# A minibinder against a bacterial PIN domain-containing protein

The target was a PIN domain-containing protein from bacteria.

Target sequence: MNFVTDTHALLWWFTDSPKISPKASAIFEKCEKGENVIFVPSIVIAEALSIFDKKRISFNFKKLFKEIRESENFVISALDYPILQKMITLKDIPELHDKIIVSTARYLNLPIITKDETLQNLPNIKTIW

Starting binder sequence: MPRKRKTASERRLNPARISLETFEQYIEILKELAARHGGYYQERLRAIRRRFAGAPDYLRFFD

Backbone model:
Amino acid sequence: MNFVTDTHALLWWFTDSPKISPKASAIFEKCEKGENVIFVPSIVIAEALSIFDKKRISFNFKKLFKEIRESENFVISALDYPILQKMITLKDIPELHDKIIVSTARYLNLPIITKDETLQNLPNIKTIW
Amino acid sequence: MPRKRKTASERRLNPARISLETFEQYIEILKELAARHGGYYQERLRAIRRRFAGAPDYLRFFD
């Protein structure tokens, strides 16, 4: 089964954070083994970059971005007109980043890897954590 | 905790592990992205097709 990731799930995986759930960790492990694909909305990349800049993390984000872009098992999903069309119909999602992530998942018809309870409680969106 | 992550060249789909259903969905998404954005997604489609040349059940999804 293929998935869309949110920003924290992606970062917690690549930084080996104990905050990642067992279920989310298992999905990323299967992806590393070539069993599935994780789609990364381009806004997730932008948000990850902003977080690394603010925290002065020694982890090299440029290297991470290159590894994601060049891998077969991660696919960067562009923000484009079909995603924006889905976003126009969304209500009750206050944050722009969340709107874009949800719109991407709805367009691709894929579940979202997310701890965010706001997203988990949305109708017609599958989430896993 | 997971150990050191693979490099990009080591992150490849595995014909022995990925199901036909999961692969089909992935290829259909890539075809749509390639039709709209070209380059990056087209090159990925070509590369995966070459790597799956020995797996005929998977190749049909590229048509």

All structures and binding outcomes described here were computed, not measured.

## Helix 1 and the target's S77–P82 stretch

The first candidate carried R36M, in helix 1 of the binder. Incorporating it was predicted to leave affinity about the same, and the starting design remained the current lead. The arginine had formed a salt bridge with target D80, hydrogen-bonded to Y107 and rested against P82. Methionine gave up the polar bonds but still lay against D80 and P82, while binder Y41 gained a hydrogen bond to the backbone of target A78. These contacts may have offset the loss.

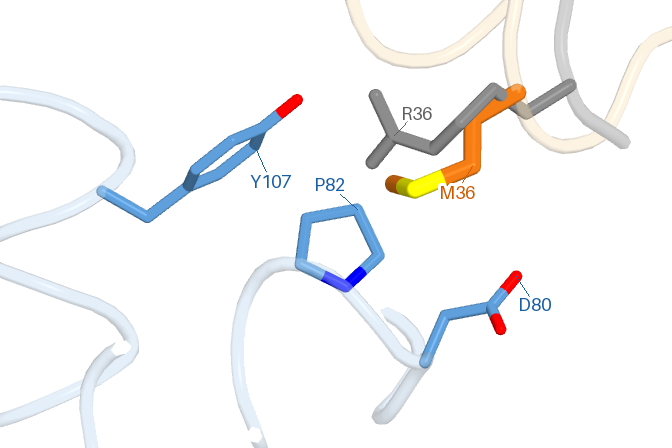
R36M beside target D80, P82 and Y107, with the old side chain in gray, the new one in orange and target residues in blue. These views use one predicted model apiece and draw its polar contacts as dashes; only those that persist from model to model count as bonds in the text.

With L33Y, also in helix 1, the binder was predicted to hold the target more tightly, and this candidate became the current lead. Leucine had only grazed target V75. Tyrosine reached target S77, A78 and L108 and hydrogen-bonded to S77. Nearby, binder Y40 moved its hydrogen bond from the backbone of target R69 to that of I76. A long aromatic side chain with a polar tip probably suited this partly nonpolar, partly polar patch.

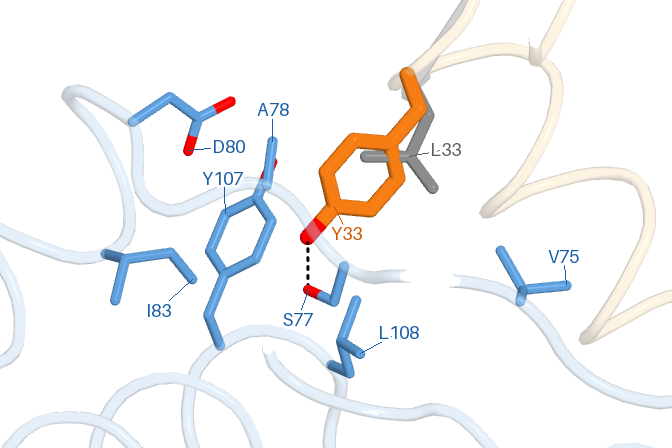
L33Y among target residues including V75, S77, A78 and L108.

## The binder's loop and helix 2

Against the current lead, R17L in the loop together with R51H in helix 2 was predicted to make a better binder, and both mutations were carried forward. R17 had formed a salt bridge with target E35 but also sat near the positive charge of target K33. Leucine touched both residues without carrying a charge. Histidine at position 51 exchanged a salt bridge with target E72 for a hydrogen bond. Relief of charge repulsion was a plausible contributor, but neither mutation was tried alone.

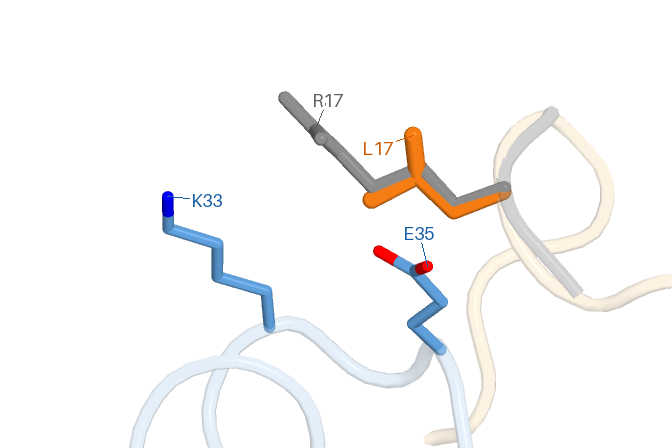
R17L beside target K33 and E35.

The computed binding call for Y33A in helix 1 with Y40F in helix 2 was a loss, and the pair was set aside. Alanine kept none of the tyrosine's hold on target S77 and L108. Phenylalanine, lacking a hydroxyl, lost the hydrogen bond to the target I76 backbone and the packing against V75 and I76, retaining only R69. Binder Y26 also lost contact with target F39 and V75. Either mutation, or both, could have been responsible.

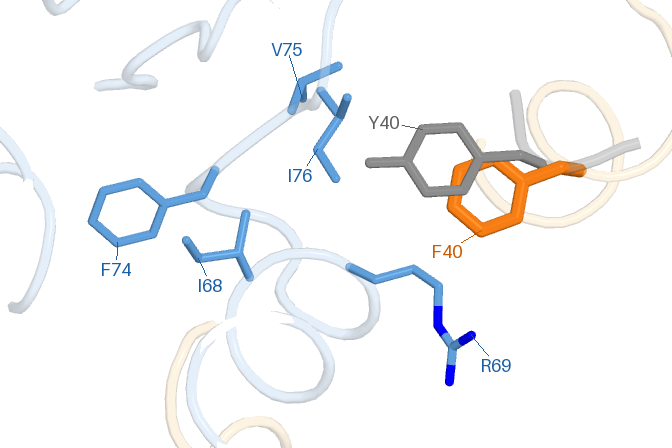
Y40F with target R69, V75, I76 and their neighbours.

Incorporating R44K in helix 2 was predicted to boost affinity, making this candidate the current lead. Arginine had hydrogen-bonded to the target backbone at R69, S71 and F74. Lysine kept the bonds to R69 and S71 and lay against V75 instead of E72. Its compact charged tip may have fitted these backbone carbonyls more comfortably than the broad guanidinium group did.

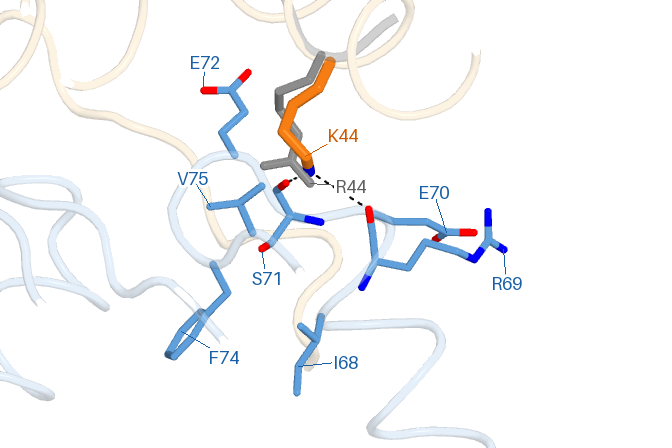
R44K with target residues including R69, S71, E72, F74 and V75.

As for I18L in the loop combined with Y41S in helix 2, the modelled binding was far looser, and neither was kept. I18 had rested against target E35, whereas leucine only brushed G34, E35 and N36. Y41 had covered target V75 and hydrogen-bonded to the backbone of I76 and A78, whereas the much shorter serine made no lasting contact. Losing the tyrosine was the more conspicuous change, but the pairing left each mutation's share unknown.

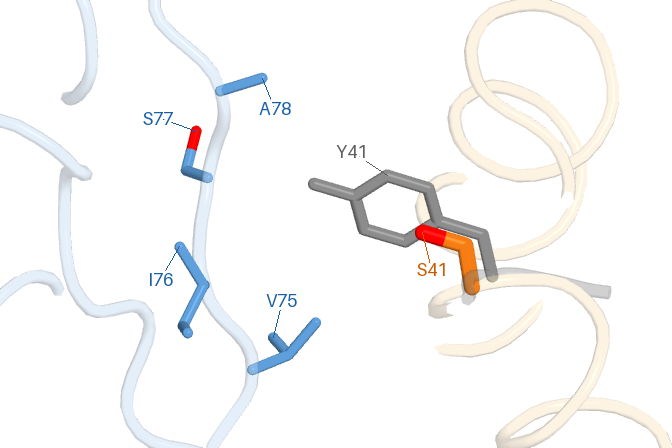
Y41S beside target V75, I76, S77 and A78.

## The loop near the target's E67–N73 stretch

Against the current lead, the loop mutation A8D was predicted to leave binding essentially unchanged, and it was not adopted. Alanine had touched target E67, while aspartate found no steady partner, perhaps because like charges kept apart. Binder K4 picked up a contact with target W13. The small contact at position 8 appeared dispensable.

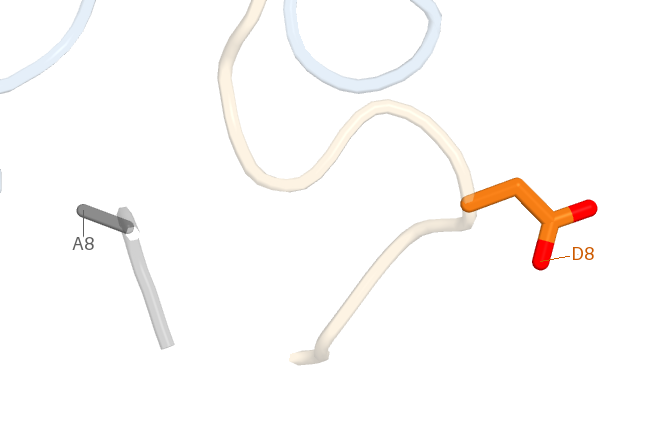
A8D, with the old binder laid onto the new pose and no target residue close enough to be drawn.

For R11H in the loop with A47S in helix 2, the predicted verdict on binding was no real change, so the current lead stood. R11 had formed salt bridges with target E32 and E67 and lain against F14, S71 and F74. Histidine kept only the S71 contact and the backbone-to-backbone hydrogen bond with target E72. Position 47 scarcely reached E72 with either side chain. The contacts did not explain why so much could be lost at so little cost.

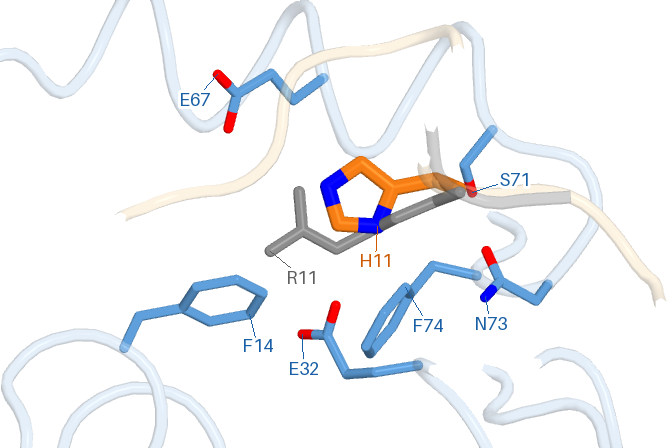
R11H among target residues including F14, E32, E67, S71 and F74.

Incorporating L13F in the loop was predicted to reduce affinity sharply, and leucine was retained. Leucine had nestled against target E72 and N73, with its backbone hydrogen-bonded to E72. Phenylalanine preserved these interactions, reached target V37 and added a bond from its backbone to N73. The contacts alone did not account for the decline, although the rigid ring may have strained the loop.

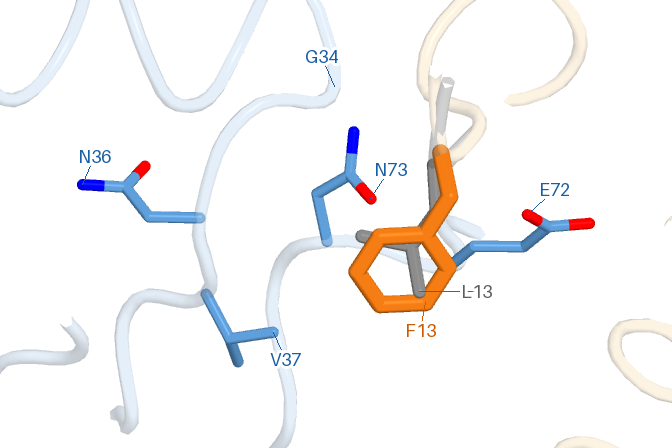
L13F with target V37, E72, N73 and nearby residues.

## The helices and the target's strands and loops

With I29W in helix 1 and K44D in helix 2, the binder was predicted to bind far more loosely, and the candidate was dropped. No reliable placement on the target emerged, so only the former contacts offered clues. I29 had fitted against target F39 and L108, where tryptophan may have been too bulky. K44 had donated hydrogen bonds to the backbone of target R69 and S71, which a negatively charged aspartate could not do. The two effects could not be separated.

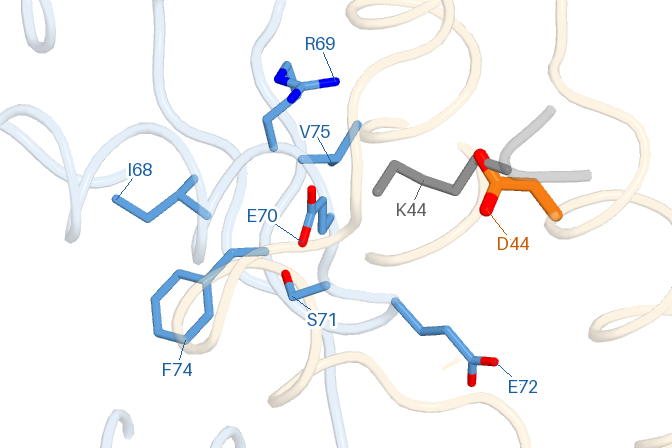
K44D, with the variant laid onto the earlier design's pose, near target R69, S71, F74 and V75.

Relative to the current lead, Q25R in helix 1 was predicted to give an equivalent binder, and it was not taken up. Glutamine had hydrogen-bonded to target N2, and the longer arginine bonded to the backbone of target L108 instead. Binder T22 and Y33 lost packing against target N36 and S77, respectively. One polar contact seemed to substitute for another.

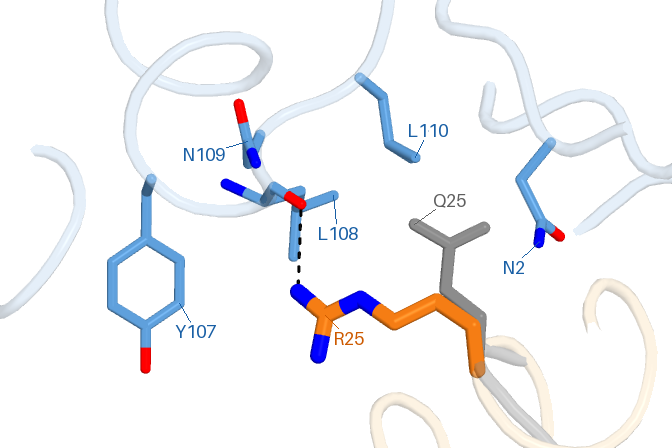
Q25R with target residues including N2, L108 and L110.

The modelled binding call for T22R in helix 1 with Y40Q in helix 2 was a loss, and both were discarded. Arginine gained a salt bridge with target E35 but gave up threonine's hydrogen bond to the M1 backbone and its contact with N36. Glutamine retained only target R69, losing V75 and I76 just as phenylalanine had. Both candidates lacking Y40 thus fared worse, which suggested a role for the tyrosine, though each carried a second mutation.

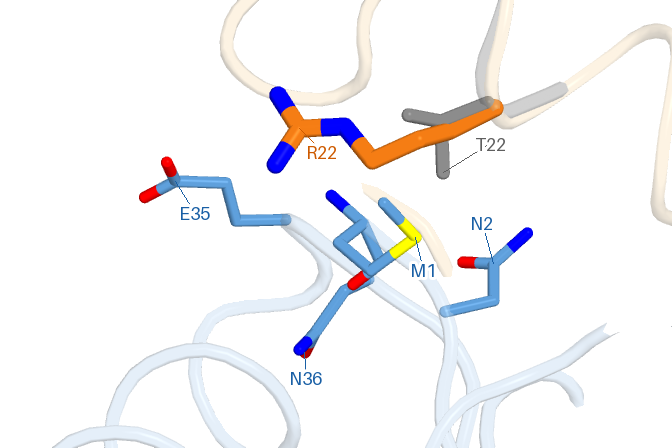
T22R beside target M1, N2, E35 and N36.

## Nonpolar residues of the loop

Incorporating I18Y was predicted to lower affinity greatly, so isoleucine stayed. Isoleucine had leaned on target E35, and tyrosine extended that contact to N36 and V37 while hydrogen-bonding to N2. However, binder L17 lost touch with target K33, and binder T22 with target N36. The ring may have won its contacts by displacing its neighbours, though this hardly explained the size of the drop.

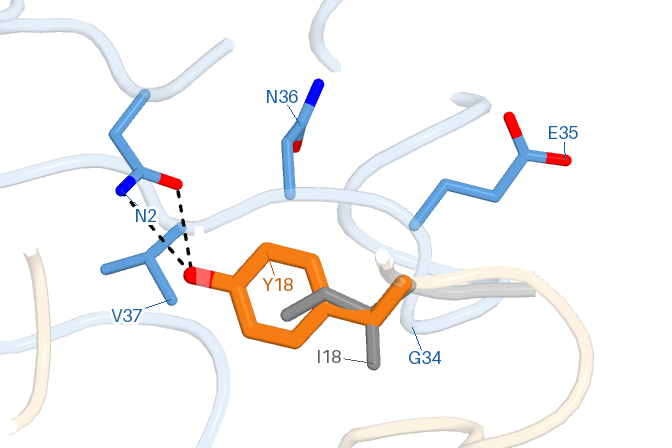
I18Y with target N2, G34, E35, N36 and V37.

As for the loop pair A8L and L13K, the expected binding was much looser, and the current lead was kept. Leucine at position 8 touched target E72 instead of E67. Lysine at position 13 had no stable contact, forfeiting the packing against target E72 and N73 and the backbone bond to E72. Binder R11 also lost its links to target E67, S71 and E72. A charge at position 13 may have unseated the loop, but a contribution from A8L could not be excluded.

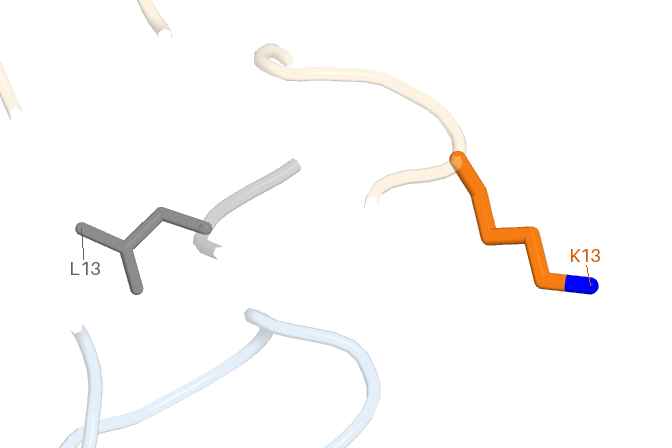
L13K, with the old binder laid onto the new pose and no target residue near enough to be shown.

Against the current lead, L13Q was predicted to make a far poorer binder, and it was not carried forward. Glutamine stayed against target E72 and added hydrogen bonds to N73 and the N36 backbone. Elsewhere, binder R12 lost its salt bridge with target E72, and binder Y40 its contact with target V75. Taken with the phenylalanine and lysine candidates, this suggested that the site suited leucine's particular size and nonpolar character, for which extra hydrogen bonds were no substitute.

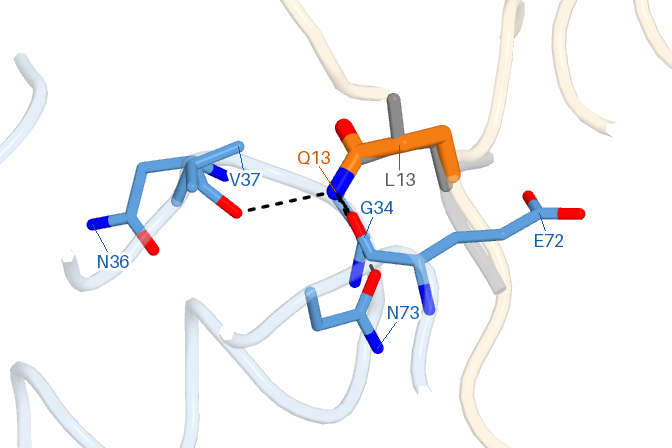
L13Q with target residues including N36, E72 and N73.

## The binder's N-terminal segment

The computed call on binding for R5M was no appreciable change, and arginine remained. It had formed a salt bridge with target D16, and had touched W13 and hydrogen-bonded to its backbone. Methionine settled on a different patch, made of target F59, K63 and L64, while binder K6 gained a salt bridge with target E32. This end of the loop appeared able to adopt different placements of similar worth.

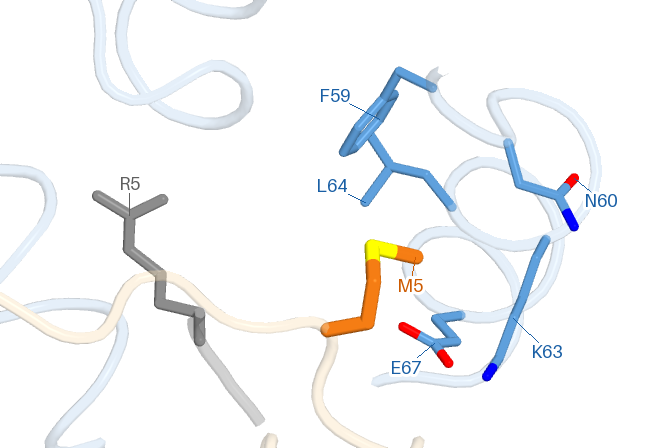
R5M, with the old binder laid onto the new pose, near target F59, K63 and L64.

Incorporating T7R in the same segment was not expected to alter affinity appreciably, and the current lead was unchanged. Threonine had only skimmed target E67, and arginine formed no persistent contact despite its complementary charge. Position 7 probably contributed little with either residue.

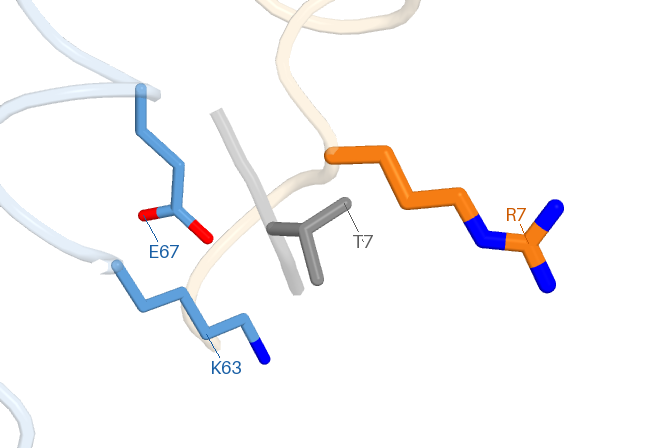
T7R near target K63 and E67.

## The interface as a whole

The best design carried R17L, L33Y, R44K and R51H. It was predicted to bind far better than the starting design, and its interface was modelled with confidence.

Final binder sequence: MPRKRKTASERRLNPALISLETFEQYIEILKEYAARHGGYYQEKLRAIRRHFAGAPDYLRFFD

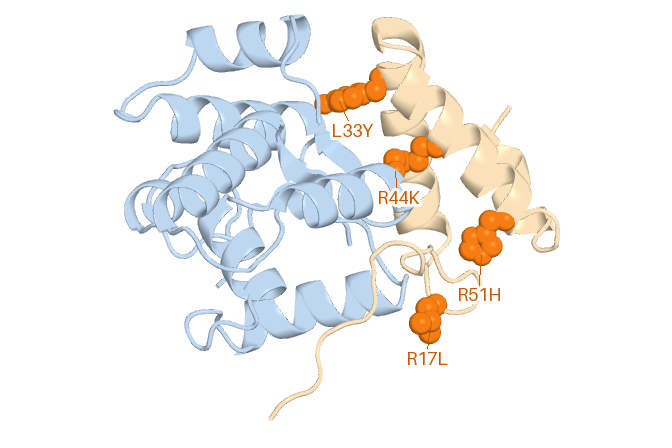
The whole final complex, with the target in pale blue, the binder in pale orange and the side chains that differ from the start as orange spheres.

The predictions favored tyrosines along the target's V75–A78 stretch, where they combined ring packing with hydrogen bonds. The evidence was direct for binder Y33 and came from paired mutations for Y40 and Y41. At binder position 44, they preferred lysine to arginine against the target's backbone carbonyls. Binder Y26 and I29 covered the nonpolar surface around target F39, although neither was varied alone. In the binder's loop, the predictions favored medium-sized aliphatic side chains, leucine at 13 and isoleucine at 18. L17 and the helix 2 residue H51 were favored as a pair.

The changes tried at binder positions 5, 7, 11, 25, 36 and 47, along with A8D, made little predicted difference. The predictions argued against aromatic residues at 13 or 18 and a polar one at 13. Less directly, they argued against removing the interface tyrosines or combining extra bulk at 29 with a negative charge at 44. Additional contacts did not by themselves improve predicted binding, and the fit of each side chain to its site appeared to matter more.